Scientist: The target is a WbuC-type cupin fold metalloprotein, a cupin domain-containing protein from Bacteria.

Target sequence: MTLIDQTLLDALSTEARQAPRGRKNRNFHPSDDFPAHRLLNAIEPGSYVMPHRHLDPAKGETIVVVRGAVGIVLFDDEGAVTATHRLVAGGEVVGIDLPAGTWHSVLGLQPGSVFFEAKAGPYVAMQAAERAPWAPAEGDAAATAYQTSLAQRFA

Starting design, an antibody Fv, numbered sequentially along each chain: VH: EVQLLESGGGLVQPGGSLRLSCAVSGITFKYIEINWVRQAPGKGLEWIGIIWPDDETNYATWAKGRFTISRDNSKNTVYLQMNSLRAEDTAVYYCARARYDEFQGYYFHLWGQGTLVTVSS VL: DIQMTQSPSSVSASVGDRVTITCQSSPSIASFFLSWYQQKPGKAPKLLIYENKTLKSGVPSRFSGSGSGTDFTLTISSLQPEDFATYYCGGYSSSTGTATFGGGTKVEIK

Modelled complex:
């Protein structure tokens, strides 16, 4: 049994700030093969989550913000932004349920932001059709400027 | 528990062909990617290529044209077809599973035991 | 394809020694695409460190990774008998979709 308390959340956010990607997950499922994936994600401002989608109909995901604020950006098939949603712990909108097939990116809007995520297992490698062709890959030189452009939609 | 098991290695003459198999168990096969990596005797690791769940492939520049990766979901098996073999292709051939998603970088967390291919007359 | 240059090719050391292994990429790579592997004779490689700094579960804390850009380092702070093995860095290029390994470093008992 593990309580999700401020000590756990603080430790996870510390790891995220130290991580090269500016984010860190904490899995509660025992393995990649487990059928029910449940995890926490700490995400810092400036962390770049490449726009992506999950094509398997079973791979919808639910996101609930536990601490801080998280931005969700939705895209059409051409890469135009179709919606933005600000999710805030304890606020008016605390989470989102994303159907499979939805192009999206996730942003940390405050230092120390943490969200809970539930999705079906097993782990599936991200396929080419699930990566946004209009967006820079994670690690590309253009990634920082692109992430900044998405973040400005929440300013 | 996920396991990878290579087979099909053996002795083959220069200019010949050989198909290696990587049998996958302990996971839903249609969802995973498999990489091939080789290691010549006394030498380092050399990445050959990858096949994704949707049959997309990518190869090291040196492997293109001679090596082909394919998969058969009905047999939970990935194949490495090697053509026009040369003495320098003598190596232990591994299959390996990598990870890459929105929260994890690219690294090889699971390896098979390897199968030896010897290219000699 | 990226090029990974690993040095030294071998090191002779005693139990308790600090061992430092370097890996240099050309071009630079994002540090979260850098990983380290340990291989003992007759065995498949084992993942030690992923995303440059994160220890795989069960890996002793005497192993650490550091660096960024083109220069990366694996450190064994106090060598143990079970650490005599060959070590490889691995890198991934998102622009080409290809992986590459360093040439390896054999750590031998002095």
């Amino acid at each position: 049994m593990t309580l999700i308390d401020q000590t756990l959340l603080d430790a996870l956010s510390t790891e995220a700030r130290q991580a090269p990607r500016g984010r860190k997950n904490r899995n509660f499922h025992p393995s990649d093969d487990f059928p029910a994936h449940r995890l926490l994600n700490a995400i810092e401002p400036g962390s770049y989550v490449m726009p992506h989608r999950h094509l398997d109909p079973a791979k919808g995901e639910t996101i609930v913000v536990v601490r801080g604020a998280v931005g969700i950006v939705l895209f059409d098939d051409e890469g135009a932004v179709t919606a933005t949603h600000r999710l805030v712990a304890g606020g008016e909108v605390v989470g989102i349920d994303l159907p499979a097939g939805t192009w999206h990116s996730v942003l940390g809007l405050q230092p120390g932001s943490v969200f809970f995520e539930a999705k079906a297992g097993p782990y599936v490698a991200m396929q080419a059709a699930e990566r946004a062709p209009w967006a820079p890959a994670e690690g590309d030189a253009a990634a920082t400027a692109y992430q900044t452009s998405l973040a400005q939609r929440f300013a | 528990e996920v396991q990878l098991l290579e087979s099909g290695g053996g002795l083959v003459q220069p200019g010949g062909s050989l198909r290696l198999s990587c049998a996958v168990s302990g996971i839903t096969f249609k969802y995973i990617e498999i990489n091939w990596v080789r290691q010549a005797p006394g030498k380092g690791l050399e990445w050959i290529g990858i096949i994704w769940p949707d049959d997309e492939t990518n190869y090291a520049t040196w492997a293109k044209g001679r090596f082909t990766i394919s998969r058969d979901n009905s047999k939970n098996t990935v194949y490495l077809q090697m053509n026009s073999l040369r003495a320098e292709d003598t190596a232990v051939y591994y299959c390996a599973r990598a990870r890459y998603d929105e929260f994890q970088g690219y690294y090889f967390h699971l390896w098979g035991q390897g199968t030896l291919v010897t290219v000699s007359s | 394809d990226i090029q990974m240059t690993q040095s030294p090719s071998s090191v002779s050391a005693s139990v308790g020694d600090r061992v430092t292994i370097t890996c240099q990429s050309s071009p630079s790579i994002a540090s979260f695409f850098l990983s380290w592997y340990q291989q003992k004779p007759g065995k498949a490689p084992k993942l030690l460190i992923y995303e440059n700094k994160t220890l795989k579960s069960g890996v002793p804390s005497r192993f650490s990774g550091s660096g960024s850009g083109t220069d990366f380092t694996l450190t064994i702070s106090s060598l143990q008998p079970e650490d005599f093995a060959t070590y490889y860095c691995g890198g991934y290029s998102s622009s080409t979709g290809t992986a590459t390994f360093g040439g390896g470093t054999k750590v031998e008992i002095k």

The structures and rankings here are computed from predicted interfaces; nobody has measured binding. The first step makes three heavy-chain mutations: Y to W at position 31, E to Y at 33 and Q to E at 104. What happens?

Colleague: The trio ranks better than the start and becomes the parent. Heavy W31 keeps Y31's packing on target P122 and V124 and adds D56. Heavy Y33 still meets A125, where E33 sat, and now reaches V124. E104 keeps the backbone H-bond to R21. Probably aromatic rings suit this largely nonpolar patch better than a charged side chain, but the step can't divide the credit.

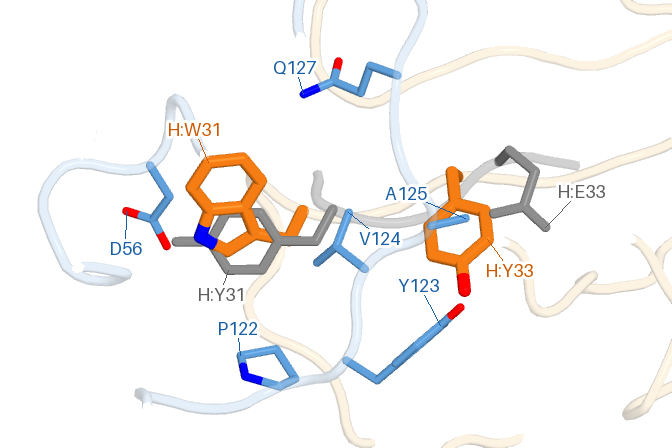
Heavy Y31W and E33Y near target D56, P122, Y123, V124, A125 and Q127, with the old side chains gray, the new ones orange and the target's residues blue. In every panel, a dashed line is a polar contact in that particular model; the discussion ignores those that don't recur across predictions.

Scientist: Next, heavy Y to F at 33 and Y to S at 100?

Colleague: Together they are predicted to destabilize the complex badly, so the parent stays. Heavy Y33 packs on V124 and A125. Y100 packs on target R131, and its backbone bonds to Y123 and M126. The mutant's placement is too uncertain to read new contacts. Serine has no ring to cover R131, a possible reason, though Y33F shares the blame.

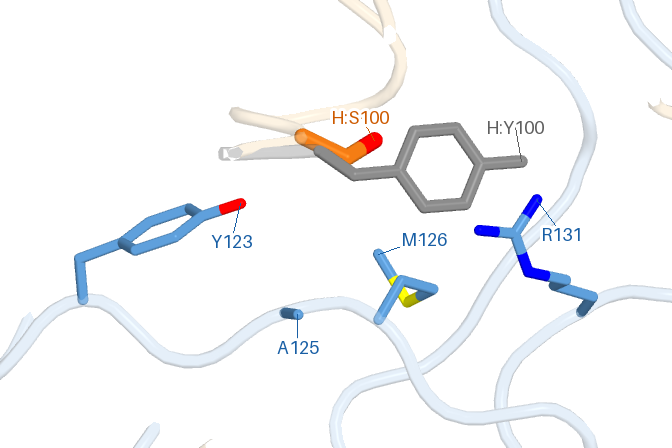
Heavy Y100S near target Y123, A125, M126 and R131.

Scientist: Then heavy F to L at 29, heavy F to W at 103 and light S to V at 95?

Colleague: That set ranks lower, and the parent is kept. Heavy W103 holds F103's packing on R23, N25, N41 and F115 but loses the backbone H-bond to R21. Position 29 has no steady contact before or after, and light V95 only grazes D140. The lost H-bond may matter, but the contacts don't settle which mutation hurts.

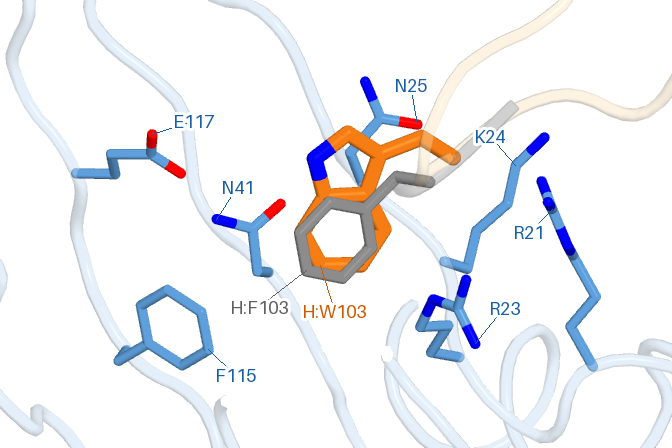
Heavy F103W near target R21, R23, K24, N25, N41, F115 and E117.

Scientist: What about heavy E to P at 102 with light S to L at 94?

Colleague: Far less likely to bind, by the model; the parent stands. Heavy E102 forms a salt bridge with target K119, packs on H52 and makes a backbone H-bond to R23, despite the like charges of E61 and E117 nearby. Light S94 merely brushes A137 and E138. No mutant contacts can be read with confidence. Proline cannot replace the charge facing K119, which may contribute, but the pair isn't separated here.

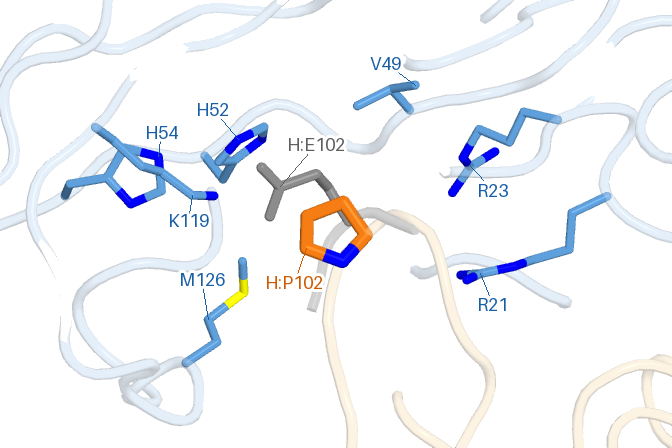
Heavy E102P near target R21, R23, V49, H52, H54, K119 and M126.

Scientist: And heavy R to W at 99, alone?

Colleague: It ranks far worse, so R99 stays in the parent. That arginine forms a salt bridge with target D32 and packs on Y123. Tryptophan could offer a ring to Y123 but no positive charge to D32, the likeliest reason for the drop. The modelled mutant pose is too unsure to show what replaces those contacts.

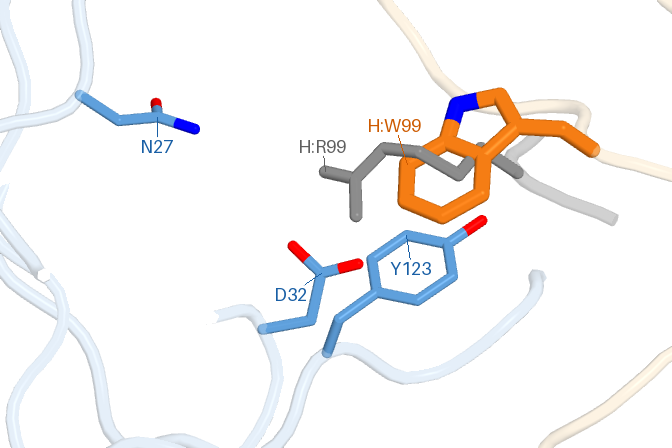
Heavy R99W near target N27, D32 and Y123.

Scientist: The next step combines heavy A to L at 98, heavy F to W at 103 and light F to P at 33.

Colleague: The combination is predicted to destabilize the complex, and the parent doesn't change. Yet heavy W103 keeps its backbone H-bond to R21 and extends its packing to I43 and V49. Heavy L98 loses A98's slight touch on Y123 and A125, and light P33 loses F33's on R21 and E138. Those small losses hardly explain the result.

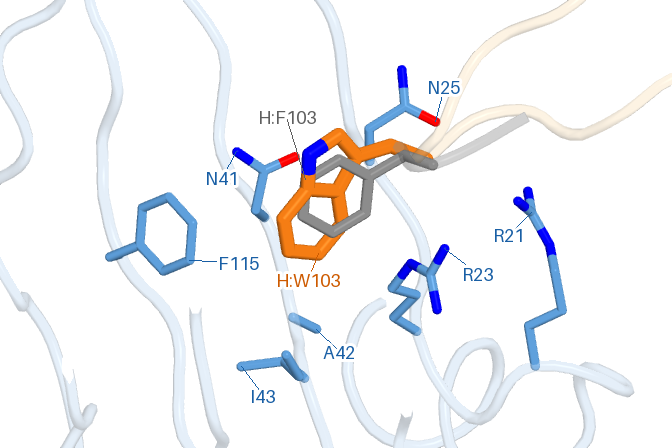
Heavy F103W near target R21, R23, N25, N41, A42, I43 and F115.

Scientist: Heavy R to V at 97, light A to D at 30 and light F to S at 32?

Colleague: This one ranks worse; the parent remains. The binder shifts on the target. Light D30 gains packing on A19 and R21 and an H-bond to R21's backbone. Against that, heavy V97 loses R97's salt bridge with D32 and its H-bond to Y123's backbone, while light S32 gives up F32's packing on P20, R21 and E138. Plausibly, the new contacts don't repay the lost charge pair and ring.

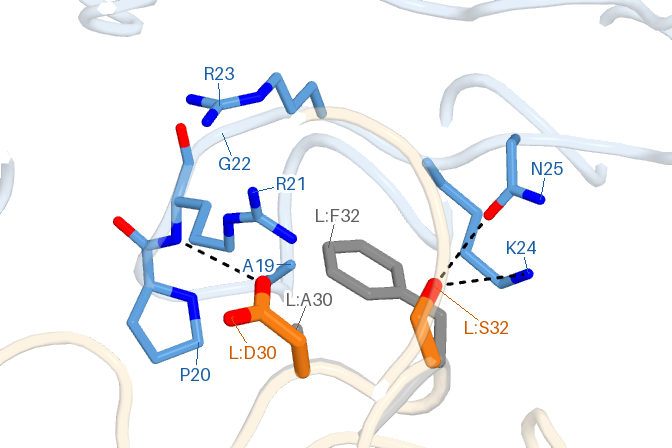
Light F32S and A30D near target A19, P20, R21, G22, R23, K24 and N25, with the old binder laid onto the new pose.

Scientist: Now heavy R to S at 97 with heavy E to N at 102?

Colleague: Much less likely to bind, by the model, so neither is carried forward. The parent's R97 pairs with target D32 and its E102 with K119. Serine and asparagine are both uncharged, so losing two salt bridges is a reasonable inference. The mutant interface itself can't be read reliably, nor can the two effects be split.

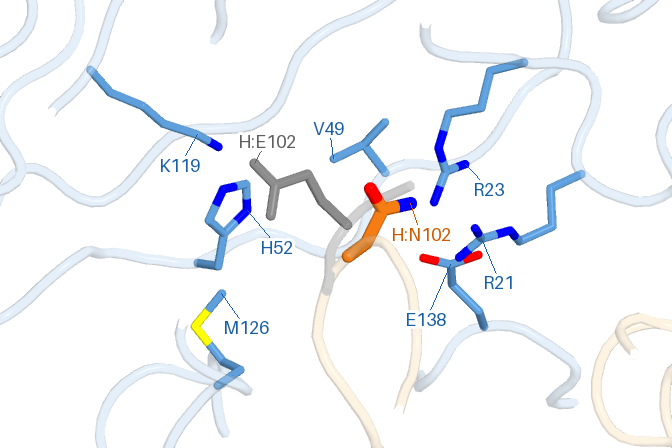
Heavy E102N near target R21, R23, V49, H52, K119, M126 and E138.

Scientist: Heavy Y to F at 33 again, now with heavy G to Q at 105 and light S to N at 94?

Colleague: The trio ranks lower than the parent, which stays. Heavy F33 keeps A125 but drops V124. Heavy Q105 now packs on R21, and light N94 still only skims A137 and E138, plus D140. Elsewhere, heavy W52 leaves A125 and D54 loses its backbone H-bond to Q127. The thinner heavy-chain contact may explain the drop, without naming a culprit.

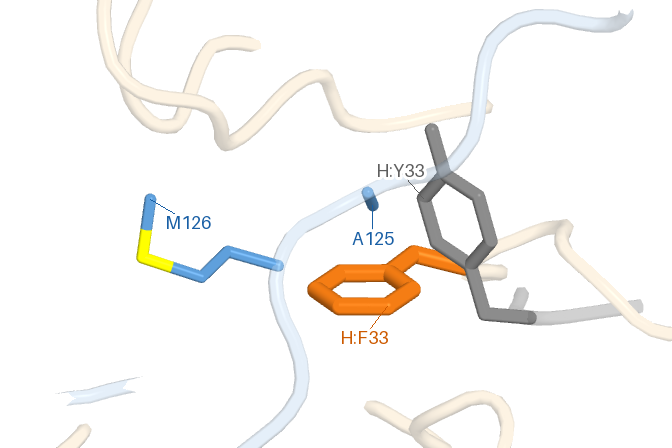
Heavy Y33F near target A125 and M126, with the old binder laid onto the new pose.

Scientist: What do heavy W to I at 31, Y to W at 33 and H to R at 109 do?

Colleague: They are predicted to destabilize the complex, leaving the parent in place. Heavy I31 packs on Y123 and V124 but no longer on D56 or P122. W33 keeps A125 and loses V124, and R109 gives up H109's faint touch on D32. Isoleucine's smaller, ringless side chain may cover less of the patch, but the three changes remain tangled.

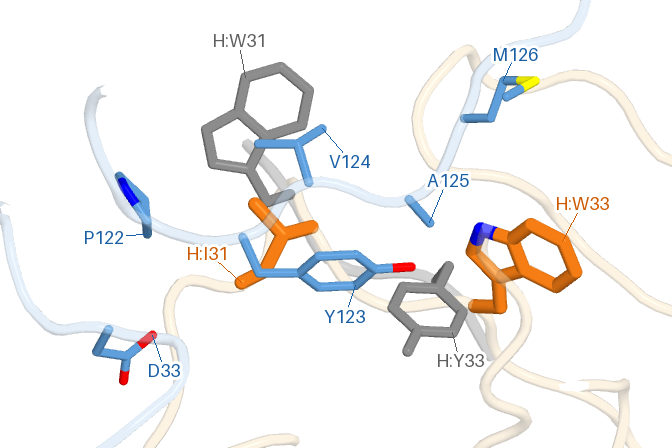
Heavy W31I and Y33W near target D33, P122, Y123, V124, A125 and M126, with the old binder laid onto the new pose.

Scientist: Heavy W to G at 52, by itself?

Colleague: It ranks worse, and W52 is retained. The tryptophan packs on target A125 and M126; glycine has no side chain to do so. Heavy Y33 also loses V124, and D54 its backbone H-bond to Q127. With only one mutation, the missing ring is the natural suspect.

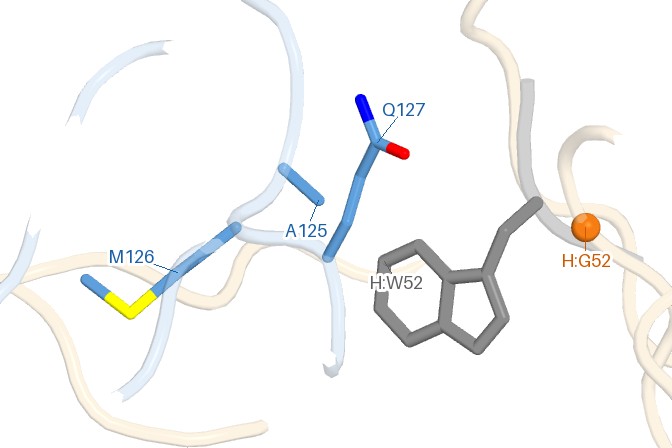
Heavy W52G near target A125, M126 and Q127.

Scientist: Heavy P to V at 53, heavy D to W at 101 and light F to I at 32?

Colleague: By the model, this is far less likely to bind, and the parent holds. Heavy D101 makes a side-chain H-bond to Y123 and a backbone one to R21. Heavy P53 packs on V124 and Q127, light F32 on P20, R21 and E138. Swapping a small acid for a bulky ring at 101 may be costly, but no trustworthy mutant pose exists to test that, and all three changed at once.

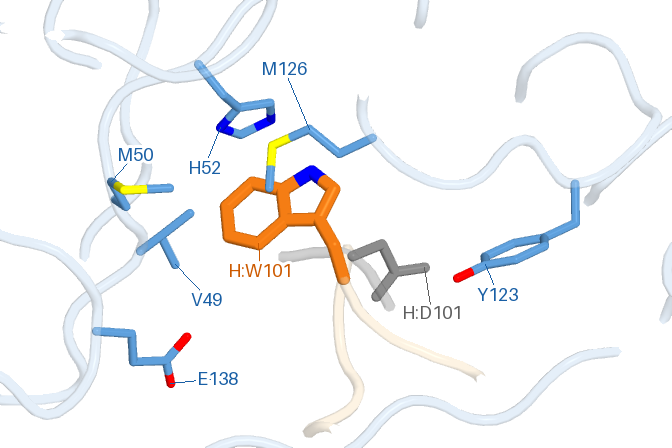
Heavy D101W near target V49, M50, H52, Y123, M126 and E138.

Scientist: Heavy I to Y at 32, with light S to L at 94?

Colleague: This pair ranks better, and both mutations join the parent. Heavy I32 had no steady target contact; Y32 H-bonds to D32 and packs on Y123. Light L94 packs on M50, R131, A137 and E138, where S94 barely reached. A polar ring beside D32 and a larger nonpolar side chain at 94 both look suitable, with the credit shared. As L94 is accepted here, P102 looks the likelier problem in the earlier step that paired them, though the parent then had I32.

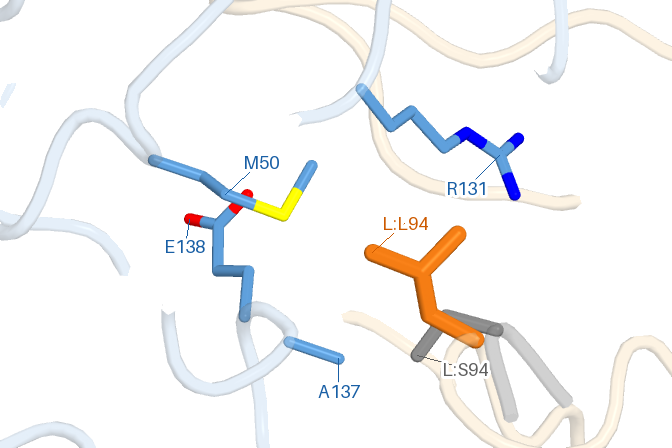
Light S94L near target M50, R131, A137 and E138.

Scientist: Heavy F to W at 103 comes back, this time alone.

Colleague: Alone, it is predicted to stabilize the complex, so W103 enters the parent. It packs on R23, N25 and N41 as F103 did, and adds F115, while the backbone H-bond to R21 goes. The larger aromatic surface probably outweighs that loss. Its two earlier appearances had companions and an older parent, so either could account for the different results.

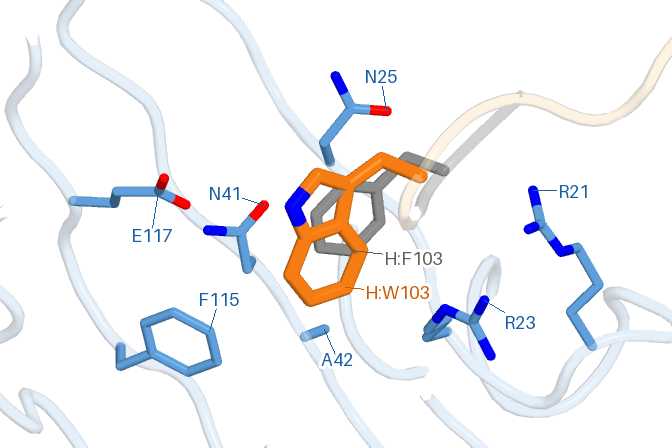
Heavy F103W near target R21, R23, N25, N41, A42, F115 and E117.

Scientist: Heavy P to V at 53, light A to S at 30 and light F to P at 33?

Colleague: That combination ranks worse, and the parent is unchanged. Heavy V53 keeps V124 and Q127 and even adds A125. Light S30 grazes G139 just as A30 did. Light P33 loses F33's slight touch on E138, and neighboring F32 stops packing on P20. The disturbed light-chain loop may be to blame, but the contacts give no firm answer.

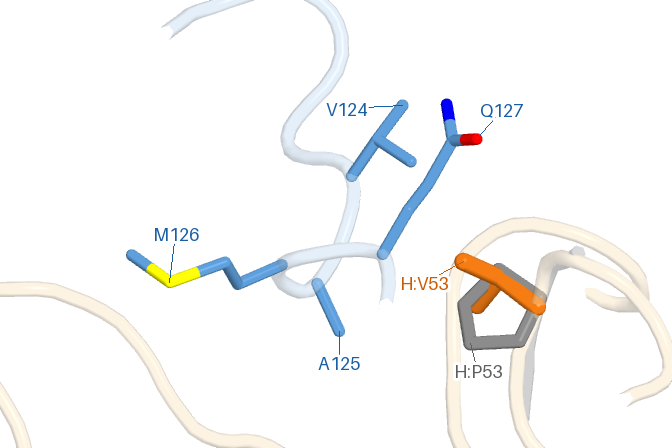
Heavy P53V near target V124, A125, M126 and Q127.

Scientist: Heavy W to Y at 31, heavy D to G at 54 and light K to I at 53?

Colleague: They rank level with the parent, which is kept. Heavy Y31 loses D33 but holds P122, Y123 and V124, plus the backbone bond to A125. Heavy G54 gives up D54's H-bond to A128's backbone. Light I53 trades K53's H-bond to Q18's backbone for packing on P20. Gains and losses may simply cancel.

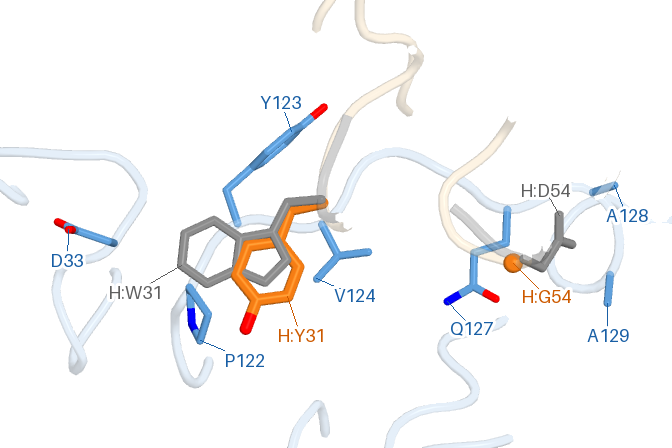
Heavy W31Y and D54G near target D33, P122, Y123, V124, Q127, A128 and A129.

Scientist: And heavy Y to F at 106 with light S to V at 95?

Colleague: No real change in rank, so the parent stays. Heavy position 106 has no steady target contact with either residue. Light V95 replaces S95's H-bond to D140 with packing on the same residue, and heavy W52 and D54 gain contact with A128. One kind of contact seems to stand in for the other.

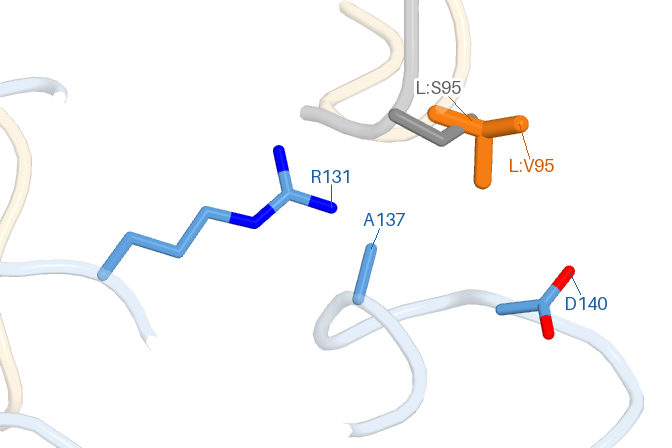
Light S95V near target R131, A137 and D140.

Scientist: Where does that leave the design?

Colleague: With the parent from the lone heavy F103W step, which ranks far better than the start. It carries heavy W31, Y32, Y33, W103 and E104, and light L94. Its modelled interface is only moderately confident.

Final design: VH: EVQLLESGGGLVQPGGSLRLSCAVSGITFKWYYINWVRQAPGKGLEWIGIIWPDDETNYATWAKGRFTISRDNSKNTVYLQMNSLRAEDTAVYYCARARYDEWEGYYFHLWGQGTLVTVSS VL: DIQMTQSPSSVSASVGDRVTITCQSSPSIASFFLSWYQQKPGKAPKLLIYENKTLKSGVPSRFSGSGSGTDFTLTISSLQPEDFATYYCGGYSLSTGTATFGGGTKVEIK

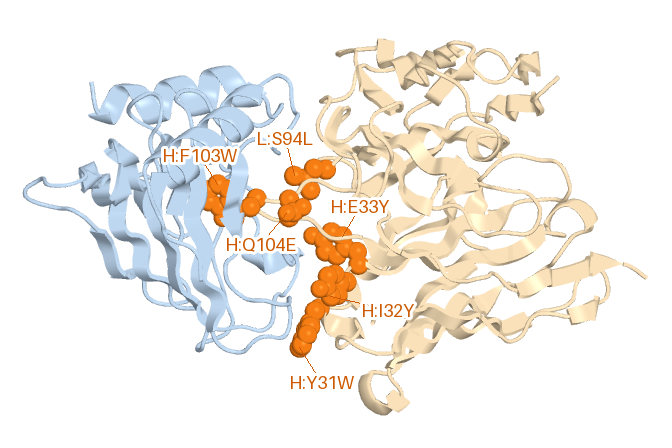
The whole final complex, with the target pale blue, the binder pale orange and the side chains that differ from the start as orange spheres.

Scientist: So what does this target want from a binder?

Colleague: The predictions favor aromatics at heavy 31 to 33 against target P122 to M126. Tyrosine ranks level with tryptophan at 31 in a mixed step, whereas isoleucine appears only in a worse one. Tyrosine is the best supported choice at 33. Keep a tryptophan at heavy 52, and put one at 103 to cover R23, N25, N41 and F115; single mutations support both.

Charge matters too. Heavy R99 should stay positive opposite D32, again on single-mutation evidence. Keeping R97, D101 and E102 is prudent, since every step that replaces them ranks worse, but always with other changes. The same doubt applies to heavy Y100 and light F32, where rings are favored. At light 94, leucine looks better than serine, though it was accepted alongside heavy Y32.

Avoid trading these rings or charges for small or mismatched side chains. Be wary of proline at light 33 and valine at heavy 53, which appear only in losing combinations. Heavy 54 and 106 and light 53 and 95 look more forgiving.